The binder covers a largely hydrophobic patch on a bacterial short chain dehydrogenase. The patch consists of the strand at the end of the target's sequence, a neighboring strand, and the helices and loops around them. The binder, a 69-residue minibinder, lays its first strand alongside the target's last and rests its own last strand against the surface nearby.

Target sequence: MQNPSSSTVDRKAENHSLDRPSIERDFMQRRTAIVTGGSRGIGRAIVDRFLADGIKVLTCGRGSRPLDLAVSATWVQADVSVTADAERIVSQAKTHFGPISILVNNAGVQIEKTVAETTDADWDLVIGTNARGTFNMCRAVPPVMQETGCVIINIG

Starting binder: KRLYTINIDLSEKNPDGSFKHSLSSPFSDDDYEAGVLIEPDPDNPDGIEIIIYERNKKTGEIRILLRLR

Structure prediction before any mutation:
């Protein structure tokens, strides 16, 4: 069944002036982001794009800081599926940036096996870990988000 | 507090080239609504840019919350 809530709204409001008031307001409002899983792939692309747009970024992953990650990005070695790590990520982001405006949930594990080689346990680990991390961050971040101008983006 | 959650499925494109997405507002505010626009990427004619915005229903003012390319 088609999901009606996935539609675009207010197409009549989209014009060239749409960006000007928001750009001015965004310039006066410091924008800050947590991007989970920003060491490579789509997560890294988002980190790099946010930095190019002047957004302050903290990102995280289970491993050490990638050597090619821009020095302006803050790295936290952490596993978002662990509650204490999610809380630590958020605490460090607030310490570095103050109130947070953007959360991108991108971290997760991928199955590197063929379907024939993937066990039920592998599958349960991937599904449980990915959902737990998103839940942990969605619980931890809103209390430190600023009053308006805030978004959570879940990448699936 | 106004906060919007957007779920974007980047693994699957619709037949028209767009991505499936949903939007929710866990902190209701009757004076505001959010939306998503998909436009051509100004730096890549073959790409798209996703714009997340908020509209004040009383004034009509639109605020861009985020751009994704």
């Amino acid at each position: 069944m088609q999901n009606p809530s996935s539609s675009t709204v207010d197409r009549k409001a989209e014009n060239h002036s749409l960006d000007r008031p928001s750009i001015e307001r965004d310039f006066m409002q410091r924008r800050t982001a947590i991007v989970t899983g920003g060491s490579r792939g789509i997560g890294r692309a988002i980190v790099d794009r946010f930095l190019a747009d002047g957004i302050k970024v903290l990102t995280c992953g289970r491993g050490s800081r990638p050597l090619d990650l821009a020095v302006s990005a803050t790295w936290v070695q952490a596993d978002v599926s662990v509650t204490a790590d999610a809380e630590r990520i958020v605490s460090q982001a607030k310490t570095h940036f103050g109130p947070i405006s953007i959360l991108v949930n991108n971290a997760g594990v991928q199955i590197e096996k063929t379907v024939a080689e993937t066990t039920d346990a592998d599958w349960d680990l991937v599904i449980g870990t990915n959902a737990r991390g998103t839940f942990n961050m969605c619980r931890a971040v809103p209390p430190v988000m600023q009053e308006t101008g805030c978004v959570i983006i879940n990448i699936g | 507090k106004r906060l919007y959650t957007i779920n974007i499925d980047l693994s699957e494109k619709n037949p028209d080239g767009s991505f499936k997405h949903s939007l929710s507002s866990p902190f209701s505010d009757d004076d505001y609504e959010a939306g998503v626009l998909i436009e051509p990427d100004p730096d890549n004619p073959d790409g798209i840019e996703i714009i997340i915005y908020e509209r004040n229903k009383k004034t009509g003012e639109i605020r861009i919350l985020l751009r994704l390319r």

Both the structures and the binding outcomes here are computed, not measured. Each step alters the running best, initially the starting binder, and is compared with it.

## Step 1: Lys1

What does phenylalanine do in place of the binder's Lys1? The lysine hydrogen-bonds to the backbone of the target's Pro142 and Met145 and lies against Glu147. Predicted affinity decreases, so lysine stays. The ring rests on the target's Met145, Gln146 and Glu147, and binder Arg2 gains backbone bonds, but the lysine's hydrogen bonds are gone and probably mattered more.

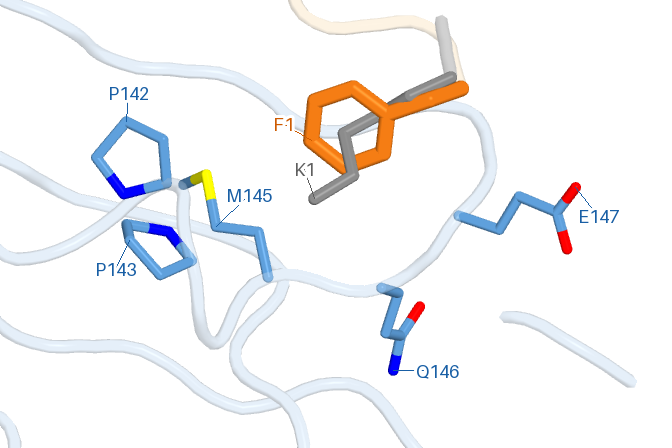
Phenylalanine in place of Lys1 near the target's Pro142, Met145 and Glu147, with the old side chain gray, the new one orange and target residues blue. Throughout, dashed lines are the polar contacts of just the one model drawn; a bond that most other predictions lack is treated as absent in the text.

## Step 2: Lys1 again

And glutamate in place of Lys1, reversing the charge beside the target's Glu147? The binder is predicted to bind far more weakly, and the change is dropped. No reliable placement emerges, so there are no contacts to read. A negative side chain plausibly repels Glu147 and cannot donate hydrogen bonds to backbone carbonyls.

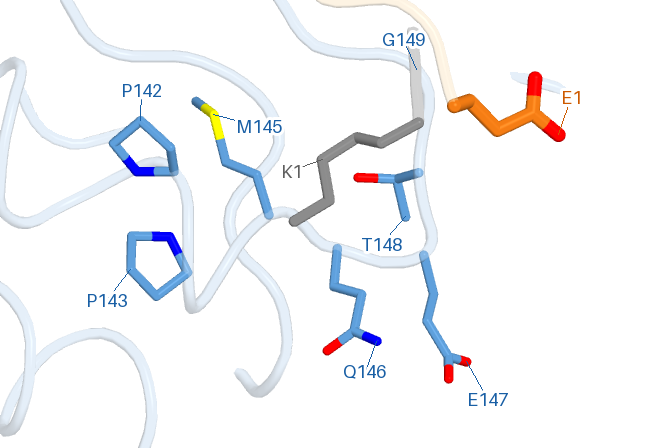
Glutamate in place of Lys1, with the target's Pro142, Met145 and Glu147.

## Step 3: Ile6 and Arg67

What follows from arginine in place of Ile6, together with asparagine in place of Arg67? Ile6 touches the target's Val151 and pairs through its backbone with Ile152 and Asn154, while Arg67 has no lasting target contact. Predicted affinity decreases sharply, and neither change is kept. The complex cannot be modeled with confidence. Position 6 is the likelier cause, though this pair cannot establish that.

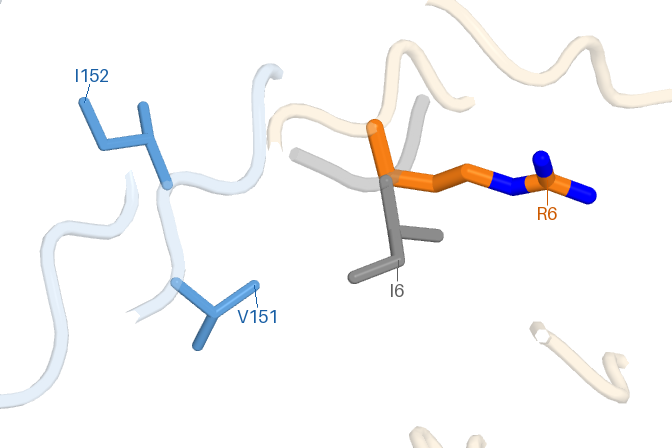
Arginine in place of Ile6, beside the target's Val151 and Ile152.

## Step 4: Arg63

How does glutamate fare in place of Arg63, which hydrogen-bonds to the target's Thr148 from the binder's last strand? Predicted affinity is essentially unchanged, and arginine stays. The glutamate only grazes the target's Phe27, suggesting that neither the bond to Thr148 nor the positive charge is essential.

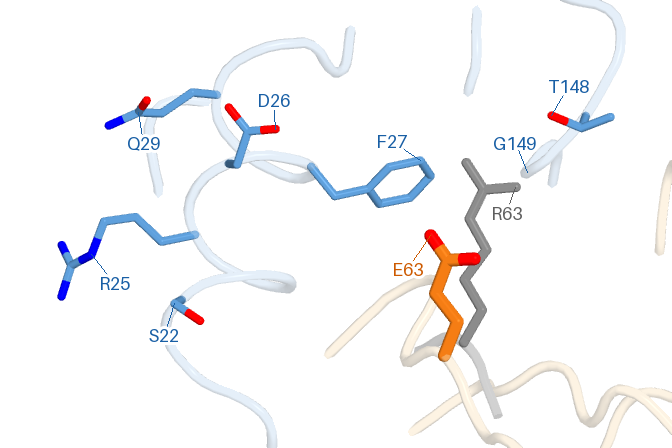
Glutamate in place of Arg63, near the target's Phe27 and Thr148.

## Step 5: Ile6

What about arginine in place of Ile6 alone, next to the target's Val151? This design is predicted to bind much more weakly and is set aside. It again lacks a trustworthy placement, so this change suffices to produce the loss seen in step 3. A long, charged side chain probably fits poorly among the hydrophobic residues where the strands pair.

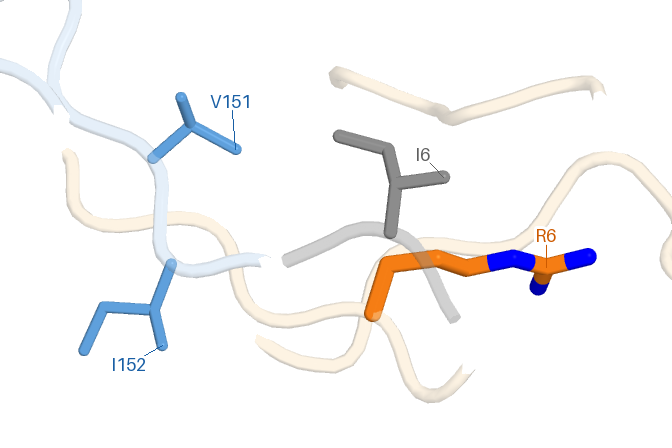
Arginine in place of Ile6, with the target's Val151 and Ile152.

## Step 6: Asn7

Does glutamine in place of Asn7 make a difference? The asparagine hydrogen-bonds to the target's Asn154. Predicted affinity holds about level, and the running best stands. The longer amide still touches Asn154 but without the hydrogen bond, which suggests that the bond contributes little or that the contact makes up for it.

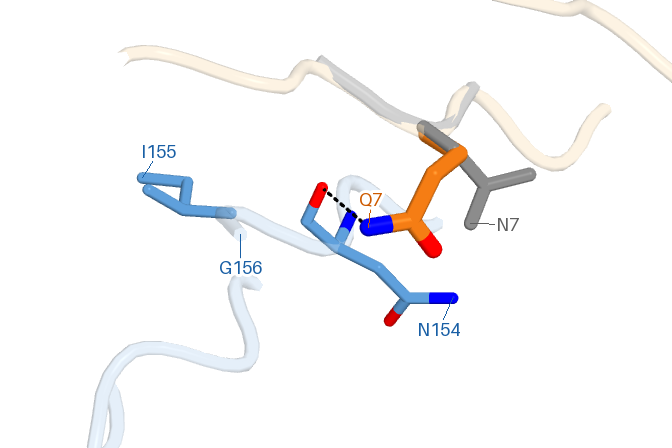
Glutamine in place of Asn7, by the target's Asn154.

## Step 7: Arg63 again

What happens with histidine in place of Arg63, the partner of the target's Thr148? Predicted affinity decreases, so arginine remains. The ring settles against the target's Phe27, the binder shifts, and its Ile6 leaves Val151. Glutamate gave up the same Thr148 and Val151 contacts without penalty, so the shift may be responsible, but the contacts do not settle it.

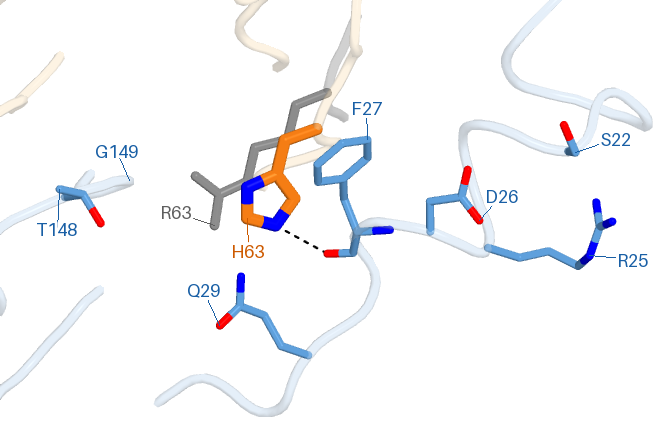
Histidine in place of Arg63, near the target's Phe27 and Thr148.

## Step 8: Ile6 again

How does valine do in place of Ile6, trimming the side chain that touches the target's Val151? The design is predicted to bind more tightly and becomes the running best. Valine keeps the backbone bonds to Ile152 and Asn154 but no longer reaches Val151, while binder Tyr53 gains contact with the target's Leu18. A smaller residue that is still hydrophobic and branched may let the strands sit together more comfortably.

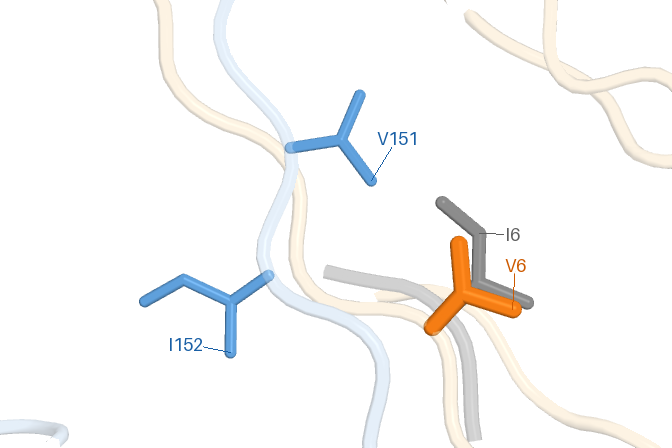
Valine in place of Ile6, beside the target's Val151 and Ile152.

## Step 9: Val6

What comes of serine in place of Val6, whose backbone pairs with the target's Ile152 and Asn154? Predicted affinity decreases steeply, and valine stays. The model gives no dependable complex. Serine is polar and less inclined to form a strand, so this position seems to need a branched hydrophobic residue, and smallness alone is not enough.

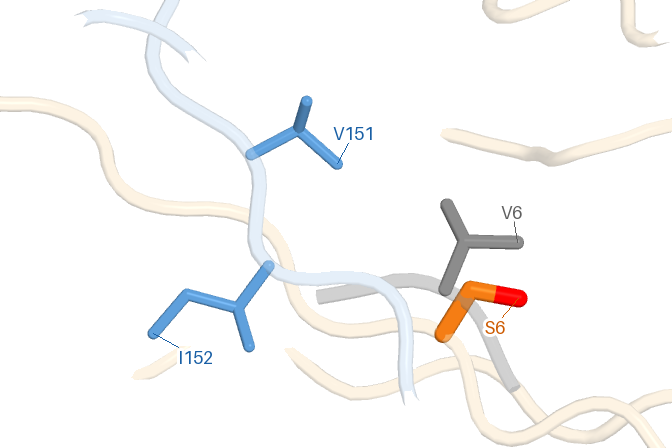
Serine in place of Val6, beside the target's Val151 and Ile152.

## Step 10: Asp9 and Leu66

What is the effect of asparagine in place of Asp9 and glutamine in place of Leu66? Asp9 just brushes the target's Gly156, while Leu66 nestles against Phe50, Ile102 and Ile153. The pair is predicted to bind far more weakly and is discarded.

Asn9 still brushes Gly156, but Gln66 loses Ile153. The binder shifts, its Ile64 moves from the target's Leu18 to Asp26, and its Arg67 forms a salt bridge with Asp26. A polar amide in a hydrophobic pocket is the likely cost, though neither change is tested alone.

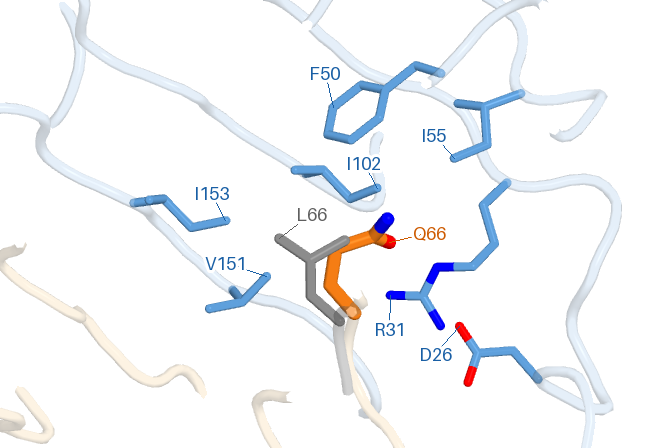
Glutamine in place of Leu66, among the target's Phe50, Ile102 and Ile153.

## Step 11: Leu66 and Leu68

What about valine in place of Leu66 and isoleucine in place of Leu68? Leu66 meets the target's Phe50, Ile102 and Ile153, and Leu68 meets Ile46 and Phe50. Predicted affinity increases, and both changes join the running best.

As the binder shifts, Val66 keeps the leucine's partners and adds Val151, while Ile68 retains only Phe50. Both new residues are hydrophobic and branch close to the backbone, a shape that favors strands and may suit this pocket. Their separate contributions are unknown.

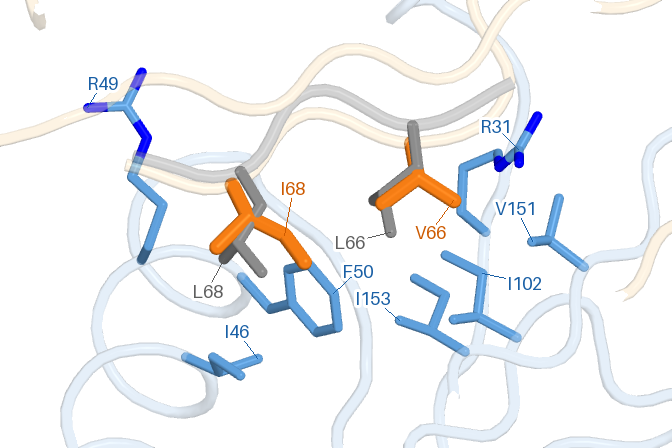
Valine in place of Leu66 and isoleucine in place of Leu68, near the target's Ile46, Phe50, Ile102, Val151 and Ile153.

## Step 12: Arg55 and Leu65

How does the binder respond to glutamine in place of Arg55 and glycine in place of Leu65? Arg55 makes no persistent target contact. Leu65 lies against the target's Gly149 and Val151, and its backbone bonds to Arg31. A large decrease in predicted affinity follows, and both changes are dropped.

Gln55 stays clear of the target, while Gly65 makes a backbone bond to the target's Arg25 in a shifted complex. Binder Val66 loses Val151, and Arg2 and Arg63 lose Thr148. Glycine probably removes useful hydrophobic contact and loosens the strand, although Gln55 may contribute.

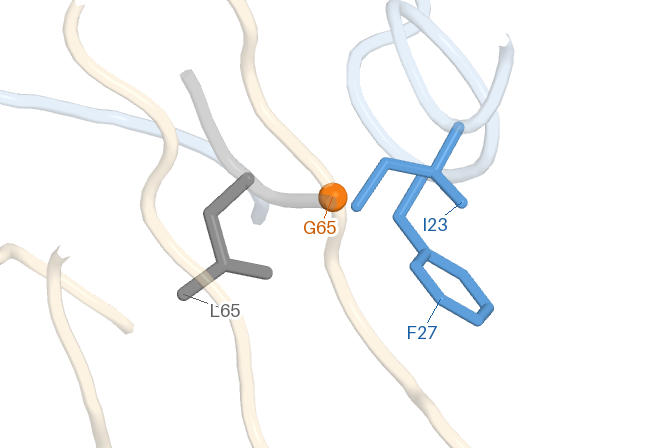
Glycine in place of Leu65 near the target's Ile23 and Phe27, with the old binder overlaid on the new pose.

## Step 13: Tyr53

What does tryptophan bring in place of Tyr53, which now only skims the target's Val9? The design is predicted to bind about as tightly as before, and tyrosine stays. The larger ring reaches the target's Leu18 as the binder shifts. Binder Arg2 gains a backbone bond to Cys150 and Arg63 loses its bond to Thr148, so gains and losses may cancel.

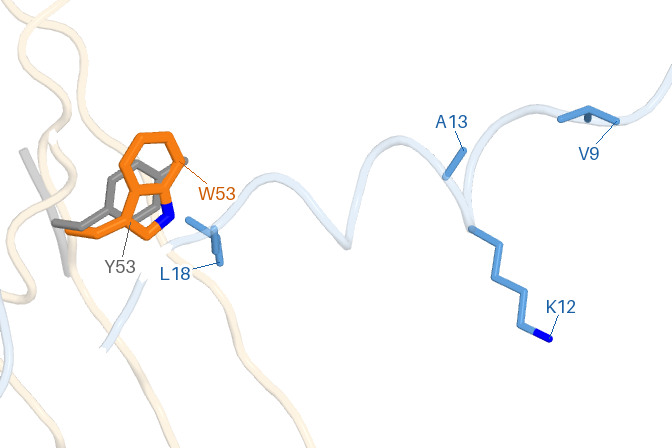
Tryptophan in place of Tyr53, near the target's Val9 and Leu18.

## Step 14: Glu33

Does it matter if lysine stands in place of Glu33, which has no regular contact with the target? Predicted affinity hardly moves, and the change is not kept. The binder shifts, but lysine finds no lasting partner either, so charge here seems to matter little.

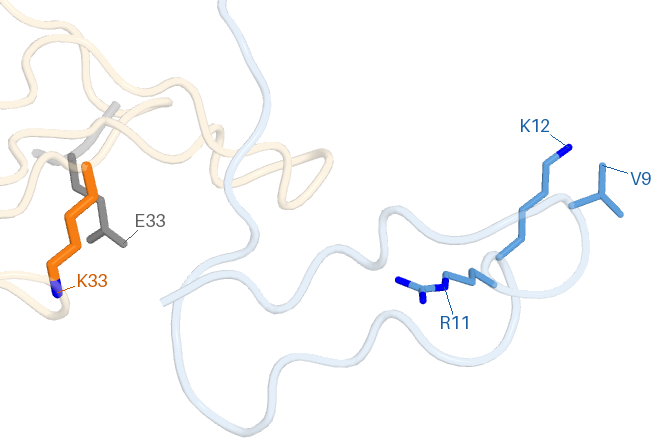
Lysine in place of Glu33, with the target's Val9, Arg11 and Lys12.

## Step 15: Thr5

What happens with isoleucine in place of Thr5, which rests on the target's Ile152? The binder is predicted to bind more tightly, making this the running best. Ile5 only lightly touches Ile152 and Asn154, and binder Arg63 loses its bond to Thr148, so the contacts do not explain the gain. A more hydrophobic branched residue may help stabilize the pairing strand.

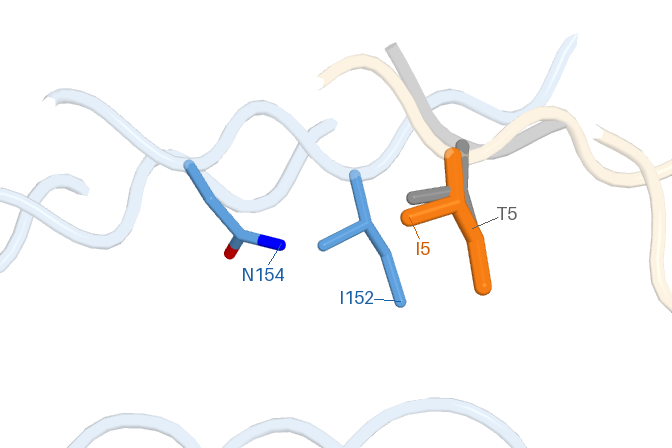
Isoleucine in place of Thr5, beside the target's Ile152 and Asn154.

## Step 16: His21 and Ile38

What results from leucine in place of His21 and alanine in place of Ile38, neither of which consistently touches the target? Predicted affinity decreases greatly, and the pair is dropped. Leu21 makes no steady contact, and Ala38 grazes the target's Arg11 and Lys12. The binder shifts, its Leu3 losing Pro142 while its Ile8 gains Ile153 and Ile155. These contacts do not account for so large a loss; either change may disturb the binder's own fold.

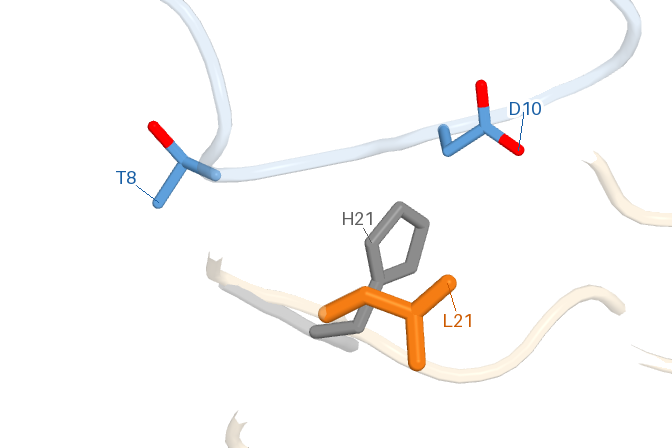
Leucine in place of His21, with the target's Thr8 and Asp10.

## Step 17: Ser11

How does proline fare in place of Ser11, a loop residue that brushes the target's Gly156? The design is predicted to bind much more weakly, so serine stays. Proline has no stable target contact, and neighboring Leu10 loses both its contact with the target's Ile155 and its backbone bond to Gly156. The rigid ring probably bends the loop away from the end of the strand pairing.

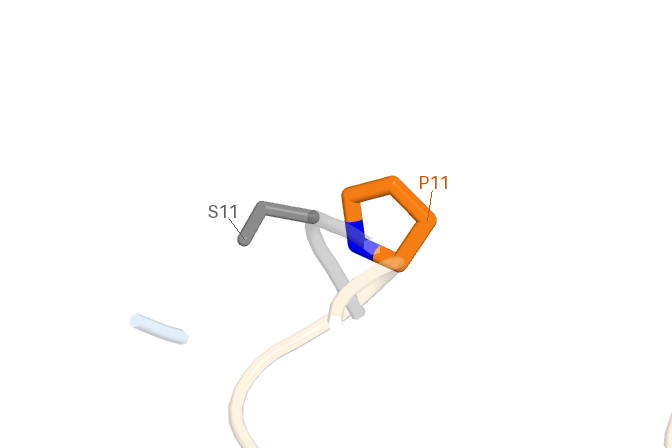
Proline in place of Ser11, with the old binder overlaid on the new pose and no target residue close enough to draw.

## What the predictions favor

The best design overall comes from step 15 and carries Ile5, Val6, Val66 and Ile68. It is predicted to bind far more tightly than the starting binder, with a confidently modeled interface.

Final binder: KRLYIVNIDLSEKNPDGSFKHSLSSPFSDDDYEAGVLIEPDPDNPDGIEIIIYERNKKTGEIRILVRIR

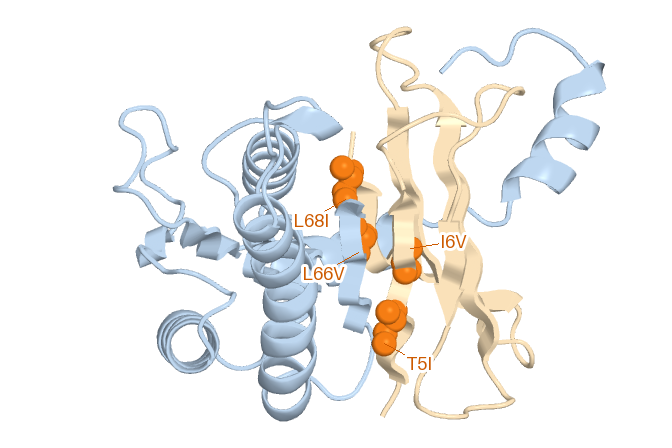
The final complex, with the target pale blue, the binder pale orange and side chains that differ from the start as orange spheres.

The predictions favor a binder that extends the target's sheet, with Arg2, Tyr4, Val6, Ile8 and Leu10 bonding through their backbones along the target's Glu147 to Gly156. Branched hydrophobic residues suit this strand: isoleucine at 5 and valine at 6. At one end, binder Leu3 covers the target's Pro142, Met145 and Cys150 to Ile152, and position 1 prefers lysine, a positive hydrogen-bond donor. At the other, binder Leu10 covers Ile42 and Ile155.

Binder Ile52, Leu65, Val66 and Ile68 supply hydrophobic side chains to the patch formed by the target's Ile46, Phe50, Ile102, Val151 and Ile153. Binder positions 7, 33, 53 and 63 allow some variation, though histidine at 63 lowers predicted affinity.

The predictions argue against phenylalanine and especially glutamate at position 1, arginine or serine at 6, and proline at 11. With less certainty, because each came paired with another change, they also disfavor glycine at 65, glutamine at 66, and leucine at 21 with alanine at 38.